# Side-chain replacements in an antibody Fv modelled against a short-chain dehydrogenase

A phenylalanine in a loop between helices is the only aromatic residue of the site examined here, which otherwise consists largely of alanines and aliphatic side chains, with a few polar and charged ones. The target is a short-chain dehydrogenase from Burkholderia sp. ABCPW 14, possibly a single domain of it, and the binder is an antibody Fv. All structures and effects on binding are computed judgments of a modelled interface, not measurements.

Target sequence: MLNGKGIIVNTTTQSNEKDAPHVALPVDLRDWFAGKAMNAAMNAAMMTFKPSSIAIYASMSKVIAEVAYIVADAMLKARDQ

Starting design: VH: QVQLVQSGAEVKKPGSSVKVSCKASGGSISYHFISWVRQAPGQGLEWMGWILPKDGTTNYAQKFQGRVIITADESSNTAYMELNSLKSEDTAVYYCAKKDNYLLKIILGLPDSRVVIWGQGTMVTVSS VL: DIVLTQTPLSLPVSLGDQASISCRSSQSLLARNGQTLLHWYLQKPGQSPKLLIYKASNRASGVPDRFSGSGSGTDFTLKISRVEAEDLGVYFCSQDIDFPQITFGAGTKLELK

Predicted complex (target, then binder):
Amino acid sequence: MLNGKGIIVNTTTQSNEKDAPHVALPVDLRDWFAGKAMNAAMNAAMMTFKPSSIAIYASMSKVIAEVAYIVADAMLKARDQ
Amino acid sequence: QVQLVQSGAEVKKPGSSVKVSCKASGGSISYHFISWVRQAPGQGLEWMGWILPKDGTTNYAQKFQGRVIITADESSNTAYMELNSLKSEDTAVYYCAKKDNYLLKIILGLPDSRVVIWGQGTMVTVSS
Amino acid sequence: DIVLTQTPLSLPVSLGDQASISCRSSQSLLARNGQTLLHWYLQKPGQSPKLLIYKASNRASGVPDRFSGSGSGTDFTLKISRVEAEDLGVYFCSQDIDFPQITFGAGTKLELK
């Protein structure tokens, strides 16, 4: 189901192979774009810095997430042009 | 063009404190690391700590832990460094420097080039 | 902490000479992505430091091609092919692979004989 916030995934095959039926969480397109940006940043941190530094990057995850949603909003705007 | 302008020179007595300001123009400090680095006369560069202004996160070099306080004010686009319990060996030029946050550059799709902007320096003299 | 050791501490030159400055790290500065987080700064007399070379070998914007950086792992070199008067000053190496910590070498003063 789609709503104004993105794509809603409601199948047993969309994200997980689970035995029990349950309602899949909505996949908001904004959340999906932000998640892609976050994944890229965390992967870059892991490839760039020593493992001891990762905890410090985790403590800054709020700032990183905030910027990721700014990028997601820009992508939504560009898509709807 | 980003510029960092620091407060003027100061003369202090031992045991006192100093607070140096670093005001940015031409760009926001909110999402950048603002570092403080000092240089005693005729000596090398010594990193003191940094702040990420948006969330207030700080990290200090062990040598300065407990004596240095780094703060930022997003509304005035200014960072501050306060050094307490001054001694004569704290006589130095104090610099602020603005550095890109690498992870945010990745998110924003910005080029991998490195940009570091330095303030002009603030001379702090500690003498009796 | 990662210790950066520069040699020499003072390098007297004549204009037009080739100059070579060494920086040795107590630990590898090679990241898993293959990048080397070793940087060079130049501080001219009476000025604040300026970024010269980043990630061992990349010239910062506006830096002439007579400057080159090389090295891997723990041993790094900055070379100036033909020293000009504007190149005089103190050269510092720096690392930030040990984020949040940043360290500098003690500096190499490039000065006229």
């Amino acid at each position: 189901m789609l709503n104004g916030k993105g794509i809603i995934v409601n199948t047993t095959t969309q994200s997980n192979e689970k035995d029990a039926p349950h309602v899949a969480l909505p996949v908001d397109l904004r959340d999906w774009f932000a998640g892609k940006a976050m994944n890229a940043a965390m992967n870059a941190a892991m490839m760039t810095f020593k493992p001891s530094s990762i905890a410090i990057y985790a403590s800054m995850s709020k700032v990183i997430a905030e910027v990721a949603y700014i990028v997601a909003d820009a992508m939504l705007k560009a898509r709807d042009q | 063009q980003v510029q960092l302008v620091q407060s003027g020179a100061e003369v202090k007595k031992p045991g006192s404190s100093v607070k140096v300001s670093c005001k940015a123009s031409g760009g926001s400090i909110s999402y950048h690391f603002i570092s403080w680095v000092r240089q005693a006369p005729g000596q090398g560069l010594e990193w003191m700590g940094w702040i990420l202004p948006k969330d207030g996160t700080t990290n200090y070099a062990q040598k300065f832990q407990g004596r240095v306080i780094i703060t930022a004010d997003e509304s005035s686009n200014t960072a501050y460094m306060e050094l307490n319990s001054l001694k004569s060996e704290d006589t130095a030029v104090y610099y602020c420097a603005k550095k890109d946050n690498y992870l945010l550059k990745i998110i924003l799709g910005l080029p991998d080039s490195r940009v570091v902007i330095w303030g002009q320096g603030t001379m702090v003299t500690v003498s009796s | 902490d990662i210790v950066l050791t520069q040699t020499p501490l003072s390098l007297p030159v004549s204009l037009g000479d080739q100059a070579s400055i060494s920086c040795r790290s107590s630990q590898s500065l090679l990241a898993r992505n293959g990048q080397t987080l070793l940087h060079w700064y130049l501080q001219k007399p009476g000025q604040s430091p300026k970024l010269l070379i980043y990630k061992a070998s990349n010239r910062a914007s506006g830096v002439p091609d007579r400057f080159s950086g090389s090295g891997s792992g723990t041993d790094f070199t900055l070379k100036i092919s033909r020293v000009e008067a504007e190149d005089l000053g103190v050269y510092f190496c720096s690392q930030d692979i040990d984020f949040p910590q940043i360290t500098f070498g003690a500096g190499t003063k490039l000065e006229l004989k």

HC and LC mark the binder's heavy and light chains, each numbered sequentially rather than by an antibody scheme; unmarked residues belong to the target. Each trial modifies the working design, the best so far, and is compared with it. The first working design is the starting Fv, which cannot be placed reliably on the target.

## Trial 1: HC tyrosine 102 to aspartate and HC leucine 108 to tryptophan

With these CDR-H3 replacements, predicted binding comes out about equal to that of the working design. One trades a ring for a negative charge and the other adds bulk, but the Fv's position stays uncertain, so no contacts can be assigned. Neither is kept.

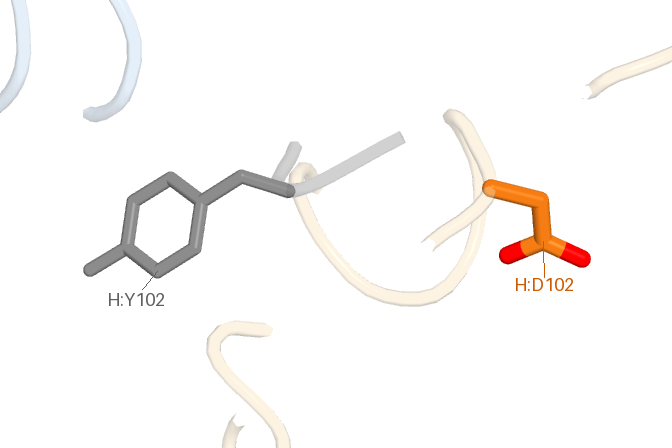
HC tyrosine 102 to aspartate, with the old binder laid onto the new pose and no target residue near enough to draw; close-ups show old side chains gray, new ones orange and target residues blue. Dashes in these pictures mark polar contacts in a single prediction; the text counts only contacts that most of the models share.

## Trial 2: LC arginine 32 to leucine

LC Leu32, in CDR-L1, is probably indistinguishable from the working design in modelled binding. Exchanging a positive charge for a hydrophobic side chain still yields no dependable placement, and the arginine stays.

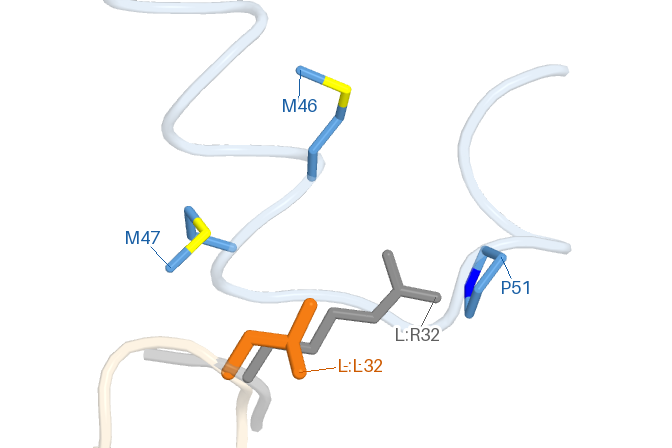
LC arginine 32 to leucine, with Met46, Met47 and Pro51.

## Trial 3: LC proline 100 to glutamate and LC glutamine 101 to isoleucine

This CDR-L3 variant is predicted to be a far stronger binder than the working design. The Fv now takes a defined position, with LC Glu100 against the loop phenylalanine, Phe49, and LC Ile101 against Ile56. Removing proline may free the backbone, while isoleucine offers a nonpolar partner to a nonpolar residue, but their contributions cannot be separated. Both enter the working design.

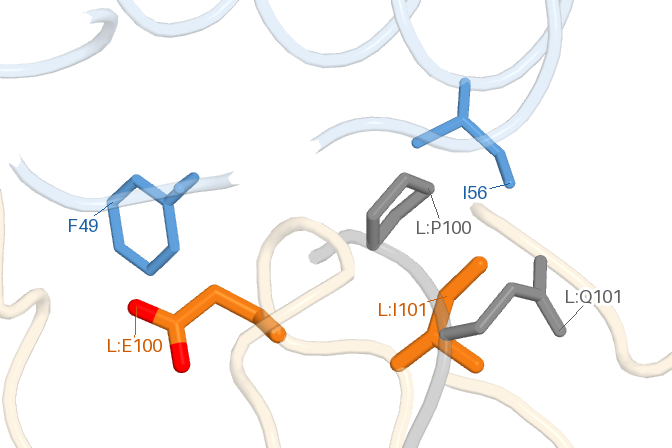
LC proline 100 to glutamate and LC glutamine 101 to isoleucine, with Phe49 and Ile56, the old binder laid onto the new pose.

## Trial 4: HC leucine 52 to arginine

With HC Arg52 in CDR-H2, computed binding comes out weaker. The arginine keeps the leucine's contact with Val63 and adds a salt bridge to Glu66, which HC Tyr31 now also touches. These gains do not explain the decline, though burying a charge beside valine may cost more than the bridge returns. Leucine stays.

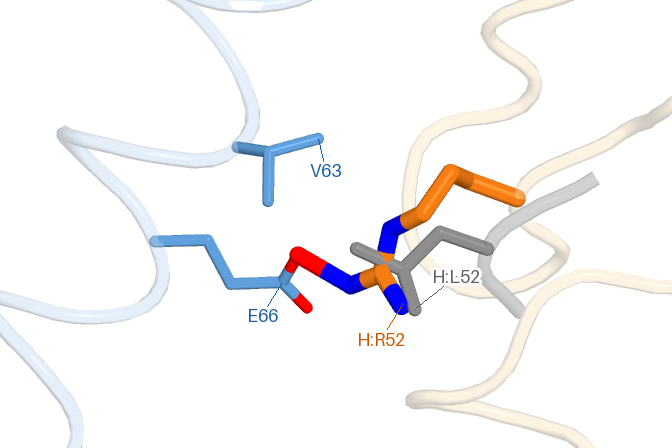
HC leucine 52 to arginine, with Val63 and Glu66.

## Trial 5: LC serine 28 to tyrosine and LC phenylalanine 99 to leucine

This pair is probably far looser than the working design, by prediction. LC Ser28, in CDR-L1, only grazes Lys50, whereas LC Phe99, in CDR-L3, rests against Phe49, Met60 and Val63. The variant has no reliable placement. A leucine too small to bridge those hydrophobic residues is a plausible cause, but the added tyrosine may contribute. Both are dropped.

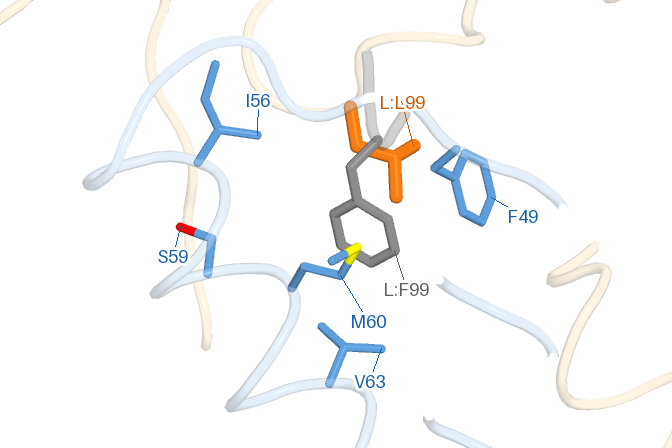
LC phenylalanine 99 to leucine, with Phe49, Ile56, Ser59, Met60 and Val63, the variant laid onto the earlier pose.

## Trial 6: HC isoleucine 107 to threonine and LC phenylalanine 99 to methionine

The variant is expected to be a weaker binder. In CDR-H3, HC Thr107 retains Ala40, Ala41 and Val67 but loses Ala44, while LC Met99 keeps the phenylalanine's partners. HC Leu103 gains Val63, but HC Tyr102 leaves Phe49 and HC Ile106 leaves Thr48. Either a hydroxyl on a nonpolar surface or the loss of a rigid ring could be responsible. Neither is kept.

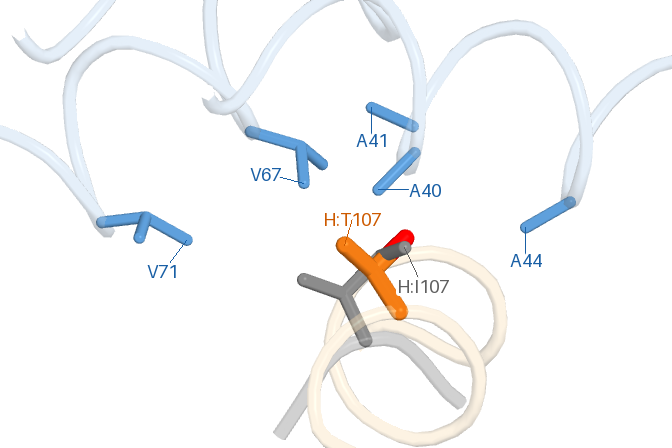
HC isoleucine 107 to threonine, with Ala40, Ala41, Ala44, Val67 and Val71.

## Trial 7: HC leucine 103 to isoleucine

With HC Ile103 in CDR-H3, predicted binding is about equal. Leucine touches Ala44, Ala45, Ile64 and Val67; isoleucine touches Ala41, Ala45 and Val67, and HC Ile106 takes over Ala44. An aliphatic residue of the same size apparently just redistributes the packing. Leucine stays.

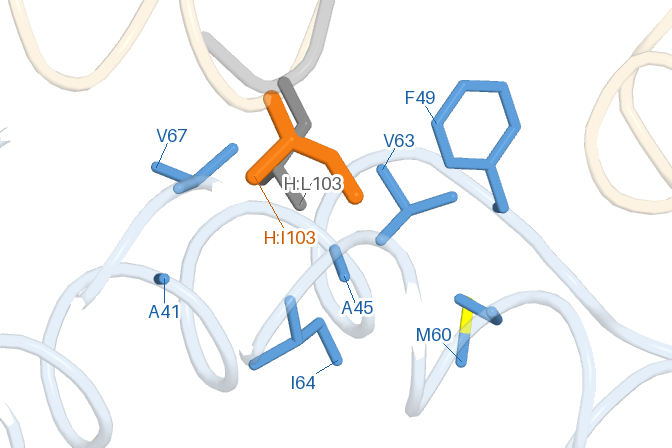
HC leucine 103 to isoleucine, with Ala41, Ala45, Phe49, Met60, Val63, Ile64 and Val67.

## Trial 8: LC aspartate 98 to glycine and LC phenylalanine 99 to leucine

Modelled binding is probably far looser with this CDR-L3 pair, and the placement again becomes uncertain. LC Asp98 hydrogen-bonds to the backbone and side chain of Ser52, and glycine removes its carboxylate while making the loop more flexible. LC Leu99 is common to this trial and trial 5, which implicates it without isolating it. Both are dropped.

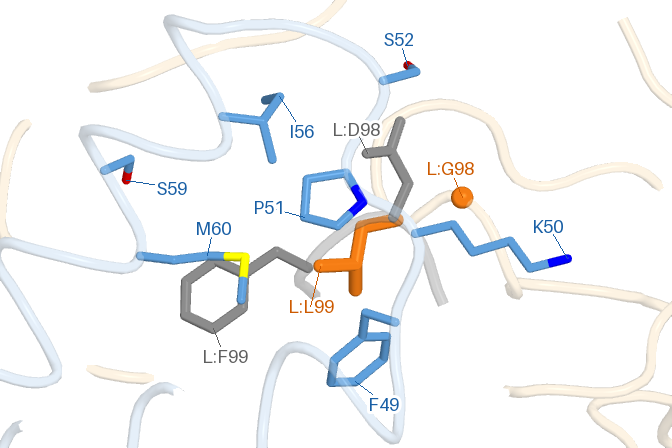
LC aspartate 98 to glycine and LC phenylalanine 99 to leucine, with Phe49, Lys50, Pro51, Ser52, Ile56, Ser59 and Met60.

## Trial 9: HC isoleucine 107 to leucine

The HC Leu107 variant is essentially no different in predicted binding. It keeps Ala40, Ala41 and Val67 and exchanges Ala44 for Val71; elsewhere, LC Ile97 gains Phe49 and HC Ile106 loses Thr48. This helical surface seems to accept either isomer, and the working design is unchanged.

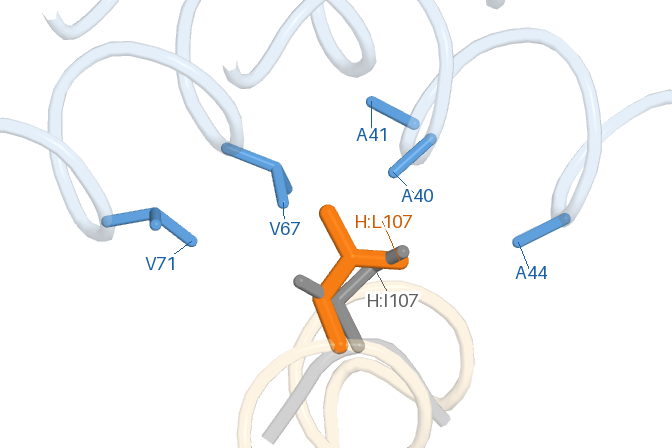
HC isoleucine 107 to leucine, with Ala40, Ala41, Ala44, Val67 and Val71.

## Trial 10: LC arginine 32 to asparagine

With LC Asn32, computed binding comes out about equal. Both residues hydrogen-bond to the Met46 backbone, pair backbone to backbone with Met47 and lie against it. LC Ile97 also gains Phe49. The positive charge therefore appears dispensable, although arginine is retained.

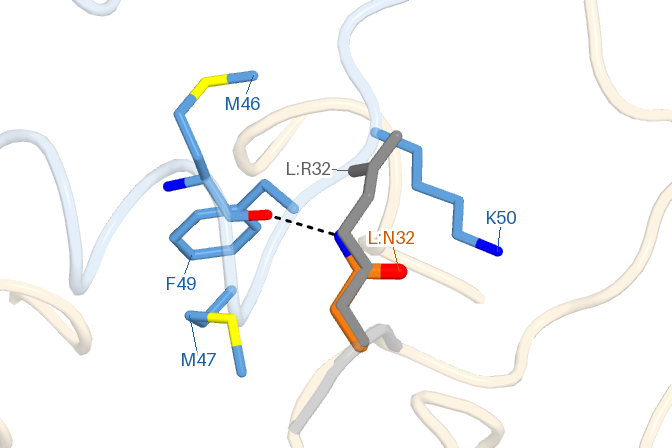
LC arginine 32 to asparagine, with Met46, Met47, Phe49 and Lys50.

## Trial 11: HC aspartate 55 to methionine

HC Met55, in CDR-H2, is predicted to bind more tightly than the working design. The aspartate sits near the like charge of Glu66, whereas neutral methionine lies against that residue, so relief of repulsion is the likely reason. HC Lys54 loses its packing with Glu66, and LC Ile97 gains Phe49. The replacement is carried forward.

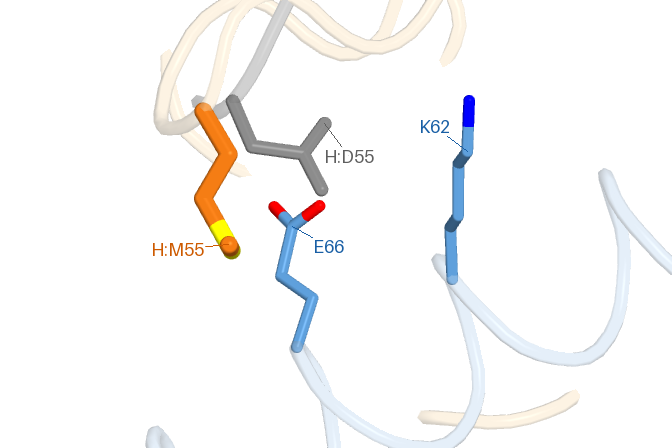
HC aspartate 55 to methionine, with Lys62 and Glu66.

## Trial 12: LC aspartate 96 to valine and LC isoleucine 97 to phenylalanine

This CDR-L3 variant shows no appreciable difference in expected binding. LC position 96 only brushes Phe49 either way. LC Phe97 preserves the contacts with Phe49 and Lys50, including the backbone hydrogen bond to Lys50, and adds Thr48. That gain may be offset elsewhere: HC Leu103 loses Val67, HC Ile106 loses Thr48, and LC Leu30 loses its backbone bond to Lys50. Neither replacement is kept.

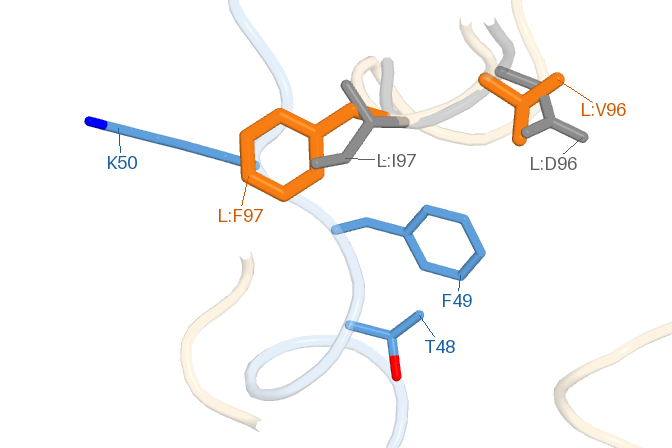
LC aspartate 96 to valine and LC isoleucine 97 to phenylalanine, with Thr48, Phe49 and Lys50.

## Trial 13: LC asparagine 33 to valine and LC leucine 37 to threonine

With these CDR-L1 replacements, predicted binding comes out weaker, and the Fv shifts. LC Asn33 lies against Met47, pairs with its backbone and hydrogen-bonds to Thr48; valine instead pairs with the Lys50 backbone and touches Ile56. LC Thr37 gives up the leucine's contact with Phe49.

The HC gains contacts at Val63 and Glu66 but loses one at Ala40, while LC Leu30 and LC Ala31 release Lys50 and Thr48. The original pair probably holds CDR-L1 in register with the target loop, and it stays.

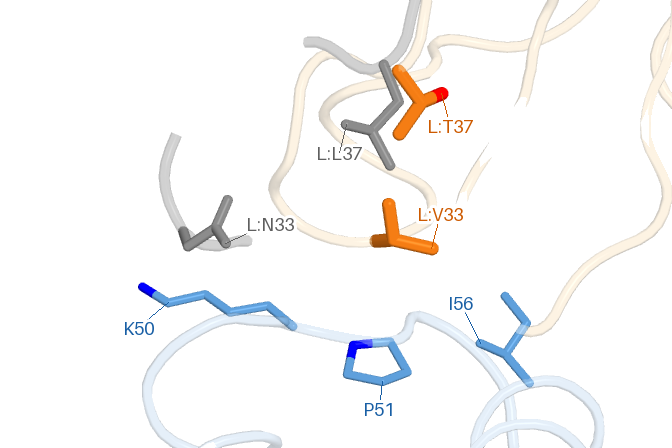
LC asparagine 33 to valine and LC leucine 37 to threonine, with Lys50, Pro51 and Ile56, the old binder laid onto the new pose.

## Trial 14: HC leucine 103 to tryptophan and LC leucine 30 to glutamate

This pair is probably far looser in modelled binding. HC Trp103 abandons Ala44, Ala45, Ile64 and Val67 for Phe49, Ile56, Ser59 and Met60, suggesting it is too large for the leucine's place. LC Glu30, in CDR-L1, loses the backbone bond to Lys50 and makes no lasting contact. HC Ile107 gains Ile64, but other HC contacts with Thr48, Lys62 and Glu66 disappear. Either replacement could be responsible, and both are dropped.

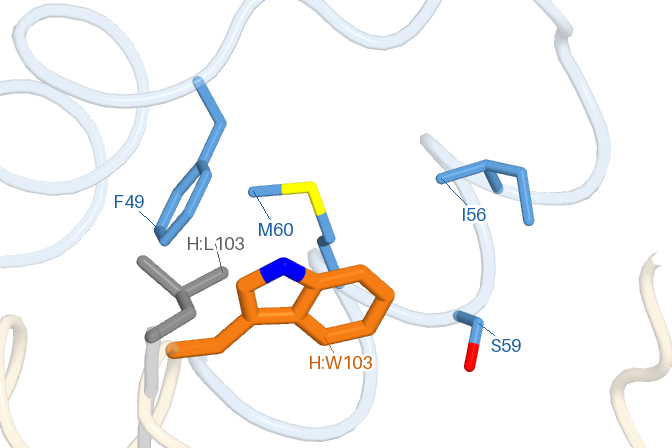
HC leucine 103 to tryptophan, with Phe49, Ile56, Ser59 and Met60, the old binder laid onto the new pose.

## Trial 15: HC threonine 58 to aspartate and HC leucine 103 to arginine

The variant is predicted to be a weaker binder. HC position 58, in CDR-H2, only skims Ser59 before and after. HC Arg103 leaves the leucine's hydrophobic partners for Ile70, as might be expected of a charge avoiding burial, though the aspartate's effect is not isolated. HC Met55 gains Val63, while the same HC contacts with Thr48, Lys62 and Glu66 are lost. Neither is kept.

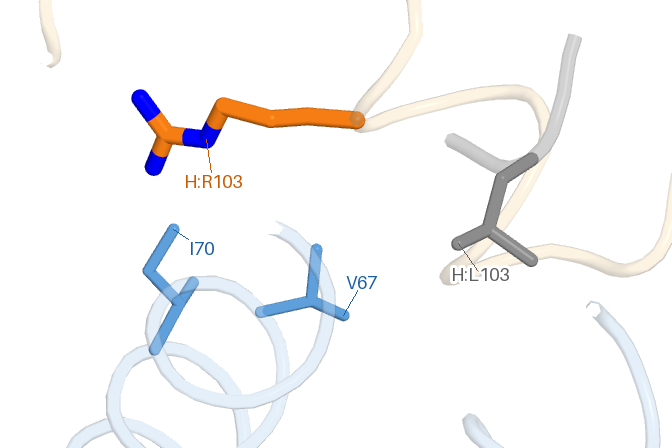
HC leucine 103 to arginine, with Val67 and Ile70, the old binder laid onto the new pose.

## Trial 16: HC threonine 57 to phenylalanine and LC arginine 32 to tyrosine

With both aromatic replacements, computed binding is about equal. HC Phe57, in CDR-H2, touches Lys62 as threonine does. LC Tyr32 loses the hydrogen bond to Met46 and gains Lys50, but keeps the packing and backbone pairing with Met47. Reliance on the main chain may explain why this position tolerates such different residues. The working design is unchanged.

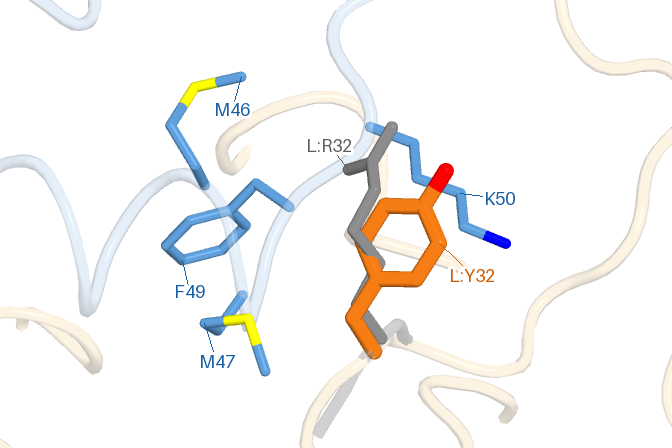
LC arginine 32 to tyrosine, with Met46, Met47, Phe49 and Lys50.

## Trial 17: HC asparagine 101 to phenylalanine

HC Phe101, in CDR-H3, is predicted to bind more loosely. The ring settles against Val63 and Val67, which asparagine scarcely reaches, but HC Leu52 loses Glu66, HC Thr57 loses Lys62 and HC Tyr102 loses Phe49. The added bulk seems to displace neighbouring contacts, so asparagine stays.

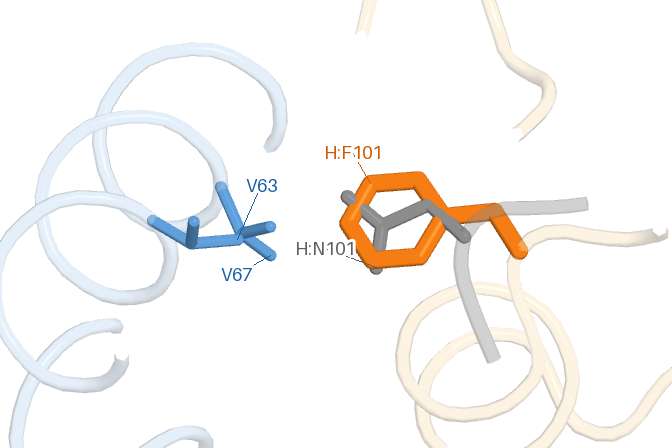
HC asparagine 101 to phenylalanine, with Val63 and Val67.

## Trial 18: HC lysine 54 to arginine and HC isoleucine 107 to leucine

This variant is expected to be a stronger binder than the working design. HC Arg54, in CDR-H2, remains at the fringe of Glu66, like the lysine. HC Leu107 keeps Ala40 and Ala41 and trades Val67 for Val71. HC Ile106 moves from Thr48 to Ala44, HC Tyr102 loses Phe49 and HC Leu103 loses Ile64.

These contacts do not clearly explain the gain. HC Leu107 alone makes little difference in trial 9, but that design lacks HC Met55, so arginine cannot take sole credit. Both are carried forward.

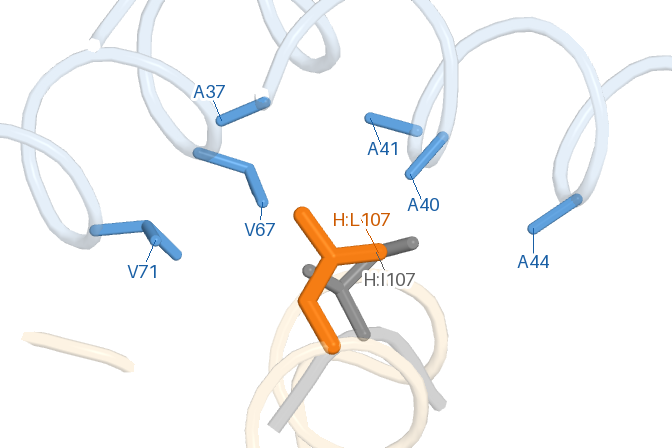
HC isoleucine 107 to leucine, with Ala37, Ala40, Ala41, Ala44, Val67 and Val71.

## The final design

The best design overall carries LC Glu100, LC Ile101, HC Arg54, HC Met55 and HC Leu107. Its predicted binding is far stronger than that of the starting Fv, and its modelled interface is moderately confident.

Final sequence: VH: QVQLVQSGAEVKKPGSSVKVSCKASGGSISYHFISWVRQAPGQGLEWMGWILPRMGTTNYAQKFQGRVIITADESSNTAYMELNSLKSEDTAVYYCAKKDNYLLKILLGLPDSRVVIWGQGTMVTVSS VL: DIVLTQTPLSLPVSLGDQASISCRSSQSLLARNGQTLLHWYLQKPGQSPKLLIYKASNRASGVPDRFSGSGSGTDFTLKISRVEAEDLGVYFCSQDIDFEIITFGAGTKLELK

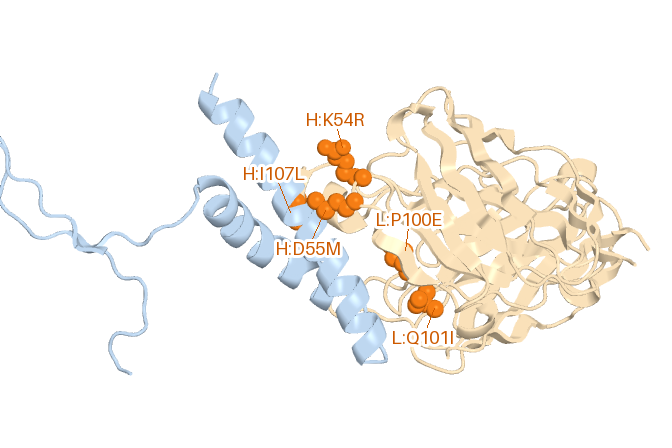
The final complex, with the target pale blue, the binder pale orange and side chains that differ from the start as orange spheres.

## What the predictions favor against this target

Around Phe49, Ile56, Met60 and Val63, the predictions favor close packing by LC Phe99, supported by LC Leu37, LC Ile97 and the LC Glu100 and Ile101 pair. Along the loop, they favor backbone hydrogen bonds to Met47 and Lys50, with polar partners for Thr48 and Ser52 at LC Asn33 and LC Asp98.

The alanine- and valine-rich helical surface suits leucine or isoleucine at HC 103 and 107. Beside Glu66, neutral methionine is favored over aspartate at HC 55, and leucine over arginine at HC 52 despite the salt bridge arginine offers.

The predictions argue against a like charge near Glu66 and an aromatic ring at HC 101. They also disfavor replacing the LC 99 ring with leucine or methionine, placing tryptophan or arginine at HC 103, and putting threonine at HC 107, although each of these is seen only alongside another replacement.